The target was a peptidylprolyl isomerase from Flavobacteriaceae, a type of enzyme that speeds the cis-trans interconversion of peptide bonds preceding proline. Its site was a mostly helical surface mixing charged and hydrophobic side chains, and the binder was a helical minibinder of 94 residues.

Target sequence: MKNLLTVLAFAGTLFIGMQSVSAQSLSQDQNRPEVIAKQETAKISDELGLNGDQQRATFRALVAKEVSYQKDVNGKDLNSPAVKAEKQKTDAALNEAMKKILTDDQYAKWLKTNN

Starting binder sequence: SLIEIIIIIGIKIIQNIIKKIPNVPPLPPSPIETLIALLKDAAEDEEEPPEEEAEEIAKILKIMFPGIPEEALEEIKEVLKITIKLIKFIRKLN

The predicted pose of the binder on its target:
């Protein structure tokens, strides 16, 4: 039932959206999380020899990390217990994601070069 | 392209969901660009199920906008899943 309602909303929005699709002012800000994540993914891919699927999954994991860092870590007092907790949570989530994405050998190398 | 149009429509549906939340503004341009990039990347990943990709993207969106209630986030997750499924289907048709 919910999926049908979502499909109908999608179809209705398609009709309305066709009237105003043509716009977008793109800011090419080097601080955008996806820009930073793309650069970091390229570096990791070169170091570890990632295949295409690994690159795409790594990109998503790094966007999540960067969004969290920019929101709760970057530019803040790293001695604050709250900031330490957010950084530790973010780093643990990235490590768990990379453990799923990478082979055991790639993961071990990643830990040595990034920790 | 048709894939880009589908992504934009998915984002507009998400904005409509967010618009109904009191005191939560619509997504500004920079998070929209991040969401577009995530959807394009997820649609190219043949190994990852759309359900898991939608979960990952919804978590990122929740980090950017913590004020989104879980009920709305579930609706957003469904829109993300359908958007990804549709794009993957179109890619297979050429």
């Amino acid at each position: 039932m919910k999926n049908l309602l979502t499909v109908l909303a999608f179809a209705g929005t398609l009709f309305i959206g066709m009237q105003s699709v043509s716009a977008q002012s793109l800011s090419q800000d080097q601080n955008r999380p996806e820009v930073i994540a793309k650069q970091e993914t390229a570096k990791i891919s070169d170091e570890l020899g990632l295949n295409g699927d690994q690159q795409r999954a790594t990109f998503r994991a790094l966007v999540a990390k960067e969004v969290s860092y920019q929101k709760d870590v970057n530019g803040k007092d790293l001695n604050s217990p709250a900031v330490k907790a957010e950084k530790q949570k973010t780093d643990a989530a990235l490590n768990e994601a990379m453990k799923k994405i990478l082979t055991d050998d790639q993961y071990a190398k990643w830990l040595k070069t990034n920790n | 392209s048709l894939i880009e149009i589908i992504i934009i429509i998915g984002i507009k549906i998400i904005q409509n969901i967010i618009k109904k939340i009191p005191n939560v503004p619509p997504l500004p341009p920079s998070p929209i660009e991040t969401l577009i990039a995530l959807l394009k990347d997820a649609a190219e990943d043949e190994e990852e199920p759309p359900e898991e990709e939608a979960e990952e993207i919804a978590k990122i969106l929740k980090i950017m906008f913590p004020g989104i209630p879980e009920e709305a986030l579930e609706e957003i997750k469904e829109v993300l899943k359908i958007t990804i499924k549709l794009i993957k289907f179109i890619r297979k048709l050429n």

All structures here were modeled, and every effect on binding is a computed estimate that has not been tested experimentally.

At the start, the binder's second helix lay against target E34, R56, F59, R60 and V63, and its third against the stretch from target R60 to K71. The first and fourth helices met the target's N-terminal segment. Each design was made from, and compared with, the parent sequence, meaning the best one so far. Changed positions always belong to the binder.

The first design combined A to S at position 37, in the second helix, with D to K at position 45 and E to V at position 48, in the following loop. Predicted affinity was much lower. In the parent, binder A37 rested on target E34 and binder D45 formed a salt bridge with target R60. The variant could not be placed reliably, so its contacts are unknown. Lysine might have repelled that arginine, but no single change can be blamed.

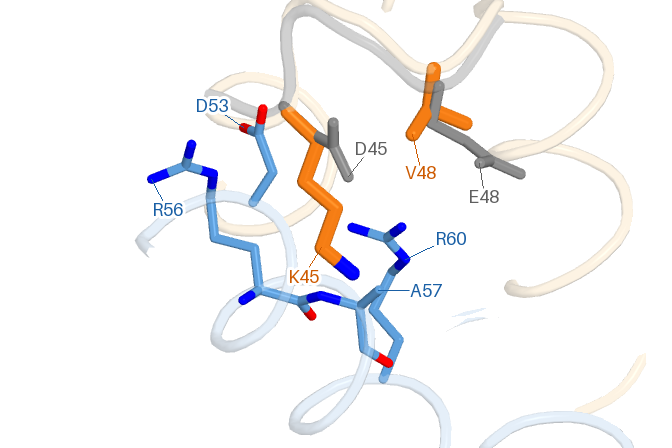
D to K at position 45 and E to V at position 48, overlaid on the parent's pose, with old side chains gray, new ones orange and target D53, R56, A57 and R60 blue. The close-ups each come from a single predicted structure, whose polar contacts are dashed; only those that persist from model to model count as bonds in the text.

Changing E to L at position 53, in the third helix, was predicted to be strongly beneficial. The glutamate had only grazed target R60, whereas leucine packed against it, and the backbone of binder E46 gained a hydrogen bond to target D53. Arginine has a hydrocarbon stem beneath its charged tip, and with binder D41, D45 and E56 already pairing with the charge, a nonpolar neighbor probably offered more than another acid. This became the parent sequence.

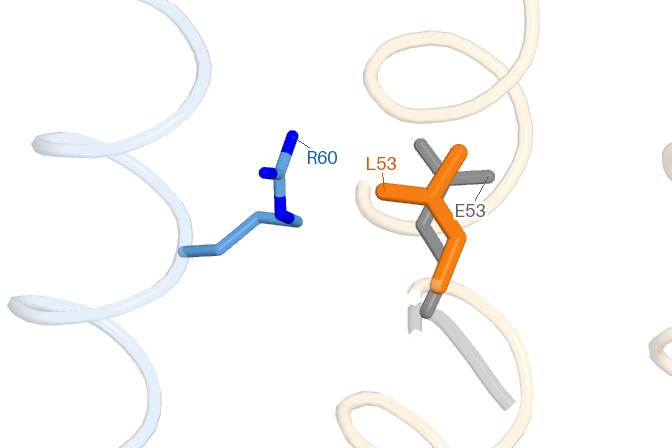
E to L at position 53, beside target R60.

Pairing D to Q at loop position 45 with T to W at position 83, in the fourth helix, gave much lower predicted affinity. Glutamine escaped the like charge of target D53 but gave up the salt bridge to target R60, while tryptophan reached target F10. The binder shifted, and its D41 and L53 stopped packing on target R60. Those losses plausibly outweighed the new contacts.

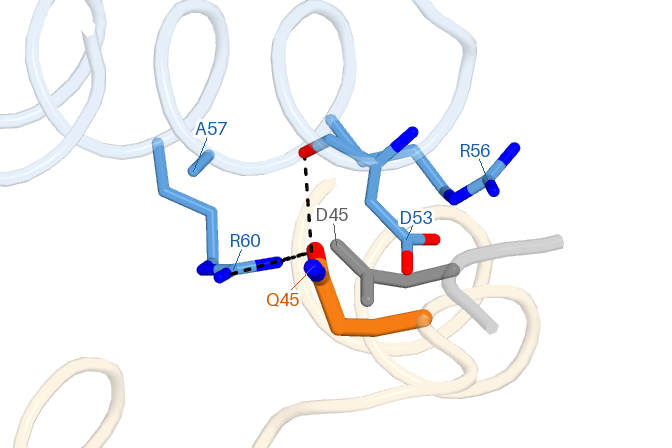
D to Q at position 45, with target D53, R56, A57 and R60.

The next design carried I to T at position 13, D to E at position 41 and L to W at position 53, in the first, second and third helices respectively. It was predicted to be neutral and was not kept. Threonine gained a hydrogen bond to target T13, glutamate bridged to target K38 in place of R60, and tryptophan lay against target R56 and R60. The loop's salt bridges also rearranged, so gains and losses may have canceled.

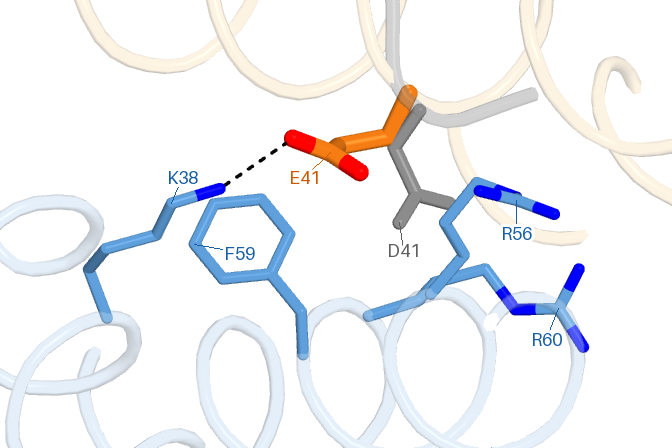
D to E at position 41, among target K38, R56, F59 and R60.

With N to E at position 16, in the first helix, predicted affinity was essentially unchanged, and the parent sequence stayed. Asparagine had only brushed target T13, and glutamate found no lasting partner, so there was apparently little to lose.

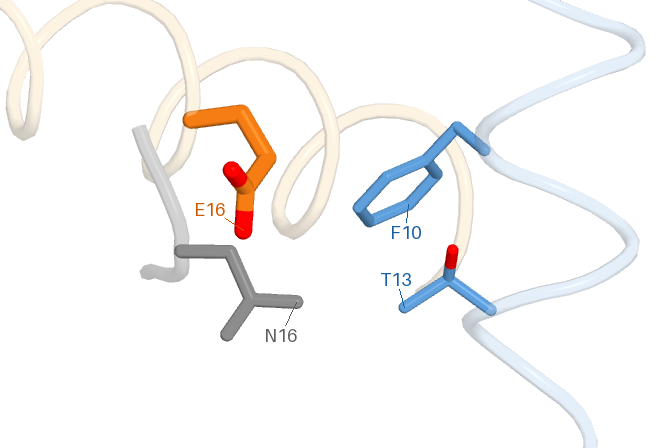
N to E at position 16, near target F10 and T13.

A change of L to N at position 53 was predicted to be strongly deleterious. Unlike leucine, the polar asparagine made no stable contact with target R60. The pose shifted, binder L38 also came off that arginine, and the backbone hydrogen bond from binder E46 to target D53 disappeared. Leucine therefore seemed to help seat the surrounding interface.

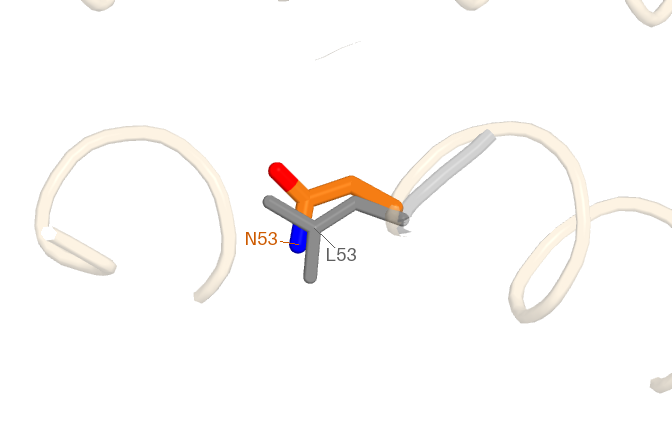
L to N at position 53, with the parent overlaid on the new pose.

Another design joined S to R at position 30, early in the second helix, with E to S at loop position 47. Predicted affinity was higher. Where the old serine had scarcely reached target Q24, the long arginine hydrogen bonded to target Q70 and the backbone of target N31. Binder S47 stayed against target D53 without the glutamate's like charge. Added hydrogen bonds, reduced repulsion or both could explain the gain, and both changes were carried forward.

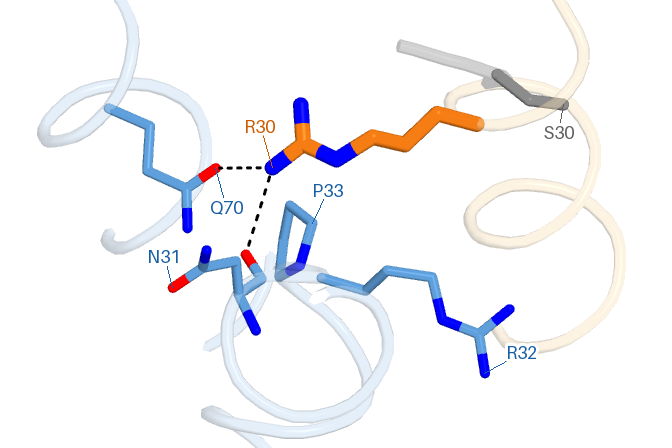
S to R at position 30, with target N31, R32, P33 and Q70.

Together, D to S at position 41 and I to S at position 63, in the third helix, were predicted to be deleterious. Binder S41 hydrogen bonded to target R60 and the backbone of target R56, but could not supply the aspartate's salt bridge. Binder S63 gave up the isoleucine's packing on target V67 and S68, and nearby binder I60 and P66 lost contacts too. Either change could have been responsible.

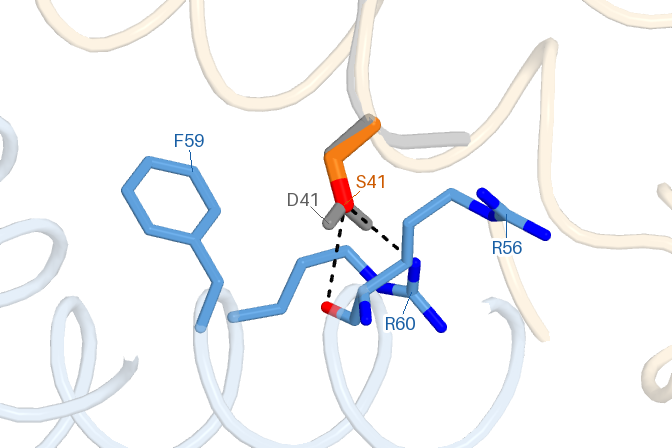
D to S at position 41, facing target R56, F59 and R60.

Along the second helix, T to H at position 34, L to Q at position 38 and E to D at position 44 lowered predicted affinity sharply. In the parent, the threonine hydrogen bonded to target E34, the leucine lay on target R60 and V63, and the glutamate rested against target R56. No dependable pose emerged for the variant, which suggests that this helix face mattered without showing which residue mattered most.

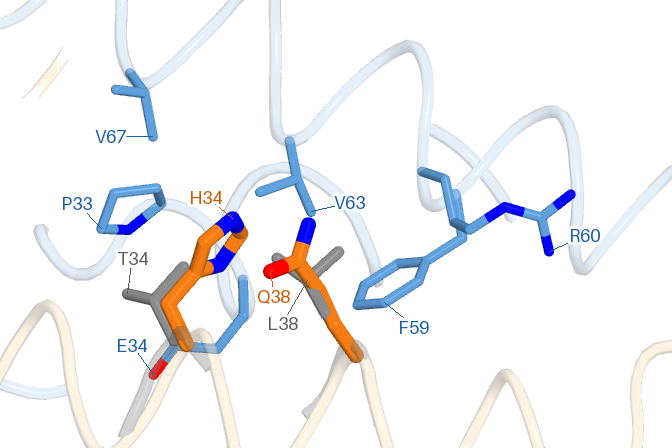
T to H at position 34 and L to Q at position 38, overlaid on the parent's pose near target E34, F59, R60 and V63.

For L to F at position 53, predicted affinity was much lower. Phenylalanine still touched target R60, as leucine had, while binder E44 lost its backbone hydrogen bond to target R56 and binder D45 gained packing there. These small differences do not explain so large a drop, and bulk alone is a doubtful reason because tryptophan had been tolerated alongside other changes.

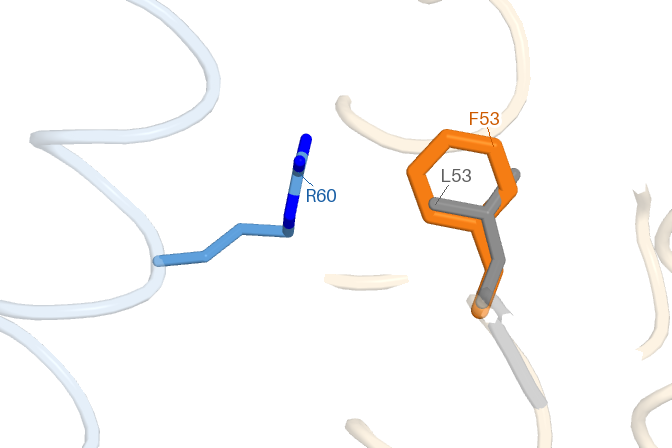
L to F at position 53, next to target R60.

A design with L to I at loop position 27, P to D at position 31 in the second helix and I to S at position 63 was predicted to be beneficial. Neither of the first two positions contacted the target steadily, before or after, and serine only skimmed target V67, S68 and K71. Binder A37 gained packing on target F59, while binder I60 lost it on target V63. The contacts offer no clear explanation, although aspartate often stabilizes the first turn of a helix. All three changes entered the parent sequence.

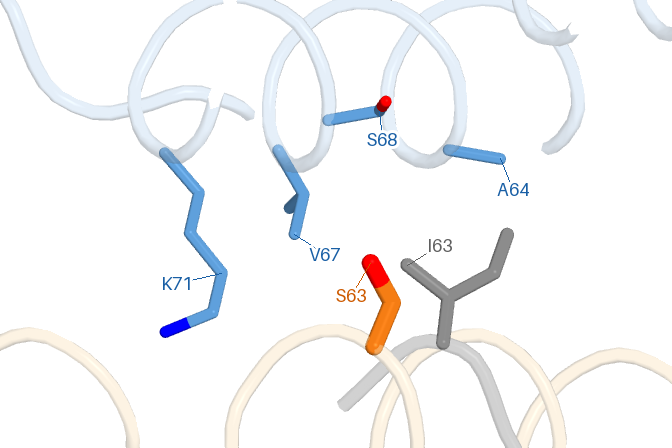
I to S at position 63, with target A64, V67, S68 and K71.

Combining P to N at position 29, in the second helix, with L to D at position 53 and E to Q at position 56, in the third, was predicted to be highly deleterious. Position 29 had no steady partner either way. The aspartate hardly reached target R60, the glutamine replaced a salt bridge to that arginine with a hydrogen bond, and binder L38 lost its packing there. A weaker hold on target R60 was the likely cost.

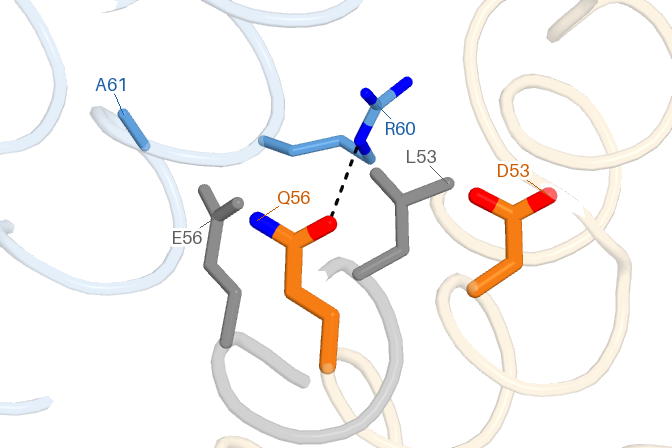
E to Q at position 56 and L to D at position 53, by target R60 and A61.

After I to L at position 8 in the first helix, L to I at position 39 in the second and S to E at loop position 47, predicted affinity was about the same. Binder L8 added target M18 to the existing contact with target F15, and position 39 remained uninvolved. Glutamate restored the like charge near target D53, so that repulsion was perhaps minor or offset. None of these changes was kept.

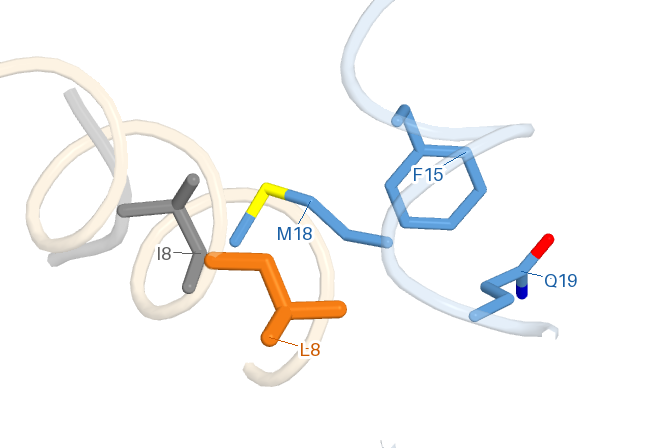
I to L at position 8, with target F15, M18 and Q19.

The pair D to N at position 41 and S to P at position 63 was predicted to be neutral, leaving the parent sequence in place. Asparagine preserved the packing on target R56, F59 and R60, and traded the salt bridge for hydrogen bonds to target R60 and the backbone of target R56. Proline settled against target V67, while some contacts elsewhere were lost. An amide shaped like aspartate seemed an adequate substitute, at least in this combination.

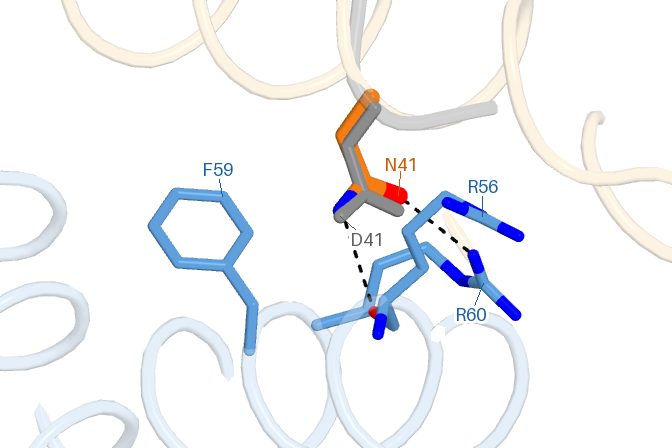
D to N at position 41, beside target R56, F59 and R60.

Changing I to D at position 60, in the third helix, made predicted affinity far lower. Isoleucine had covered target A64, whereas aspartate formed a salt bridge with target R60 and the binder adopted a different pose. A charged group is a poor match for an alanine surface, and the new ion pair apparently could not repay the loss of the original fit.

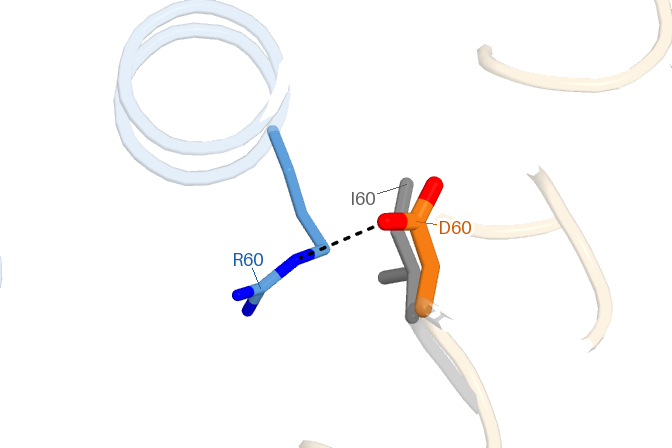
I to D at position 60, with target R60 and the parent overlaid on the new pose.

A design bearing D to E at position 45, L to E at position 53 and S to E at position 63 was predicted to be strongly deleterious. Binder E45 kept both the salt bridge to target R60 and the like charge near target D53. Binder E53 exchanged leucine's packing for a salt bridge to the same arginine, and binder E63 lay on target V67, S68 and K71 but approached the acidic target D72. The pose shifted. Crowded negative charge and the missing leucine were both plausible causes.

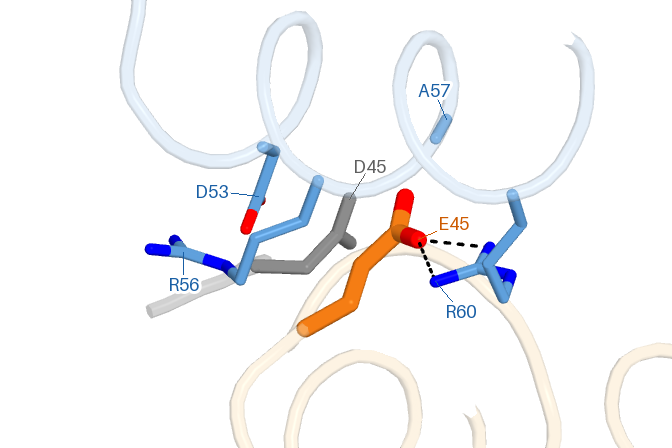
D to E at position 45, among target D53, R56, A57 and R60.

On its own, D to M at position 41 gave much lower predicted affinity. Methionine still lay against target R56 and F59, but lost both the packing and the salt bridge with target R60, and binder A37 came away from target F59. This position probably needed a polar group able to engage a basic target residue, as glutamate and asparagine had provided in the neutral designs.

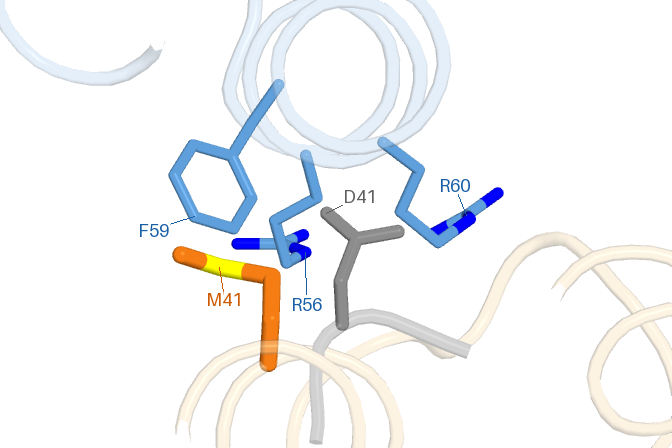
D to M at position 41, with target R56, F59 and R60.

Made alone, I to L at position 8 was predicted to be neutral and was not adopted. The side chain moved from target F15 to target M18, apparently swapping one hydrophobic contact for another of similar worth.

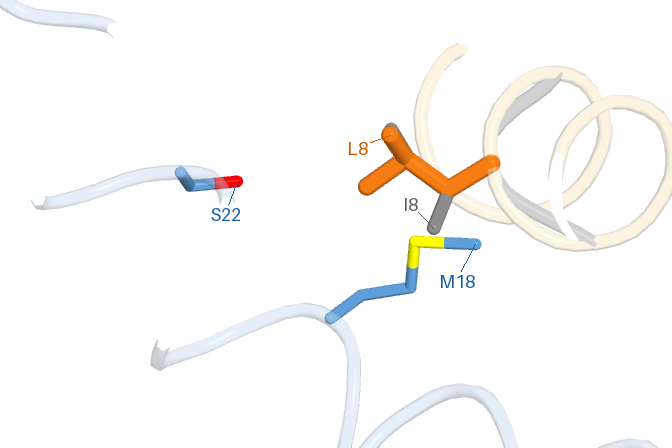
I to L at position 8, near target M18 and S22.

The best design overall thus carried L to I at position 27, S to R at position 30, P to D at position 31, E to S at position 47, E to L at position 53 and I to S at position 63. Its predicted affinity was much higher than that of the starting binder, and its interface was modeled with confidence.

Final binder sequence: SLIEIIIIIGIKIIQNIIKKIPNVPPIPPRDIETLIALLKDAAEDESEPPEELAEEIAKILKSMFPGIPEEALEEIKEVLKITIKLIKFIRKLN

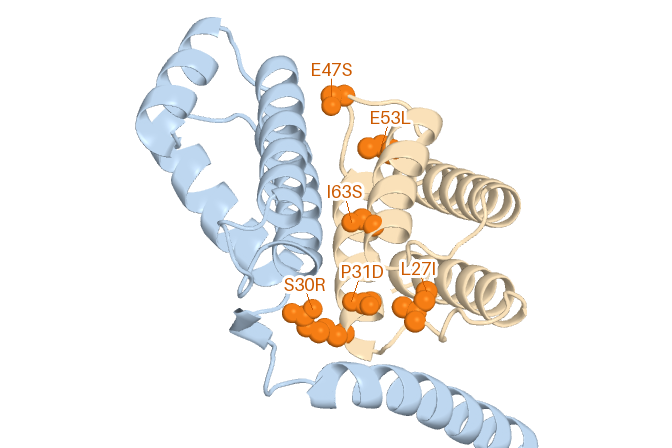
The whole final complex, with the target pale blue, the binder pale orange and side chains that differ from the start as orange spheres.

The predictions favored a binder that surrounded target R60 with both charge and nonpolar packing. Binder D41, D45 and E56 supplied the salt bridges, and binder L38 and L53 lay against the arginine. Leucine at position 53 had the clearest support, outperforming glutamate, asparagine and phenylalanine in single changes. Position 41 suited aspartate, with asparagine or glutamate tolerated in combinations, and position 60 suited the hydrophobic isoleucine against target A64.

Around that center, the favored design placed binder R30 within hydrogen bonding reach of target N31 and Q70, binder T34 and the small A37 against target E34, an uncharged binder S47 beside target D53, and binder M64 and P66 on target V67 and K71. Evidence for these was less direct, since none was changed alone. The changes tried in the first helix made little predicted difference. The predictions argued against methionine at position 41, aspartate at position 60, replacing leucine at position 53 with a small polar or acidic residue, and combinations that disturbed binder D45 or the T34 and L38 face. Above all, they did not reward extra salt bridges to target R60 gained at the expense of hydrophobic packing.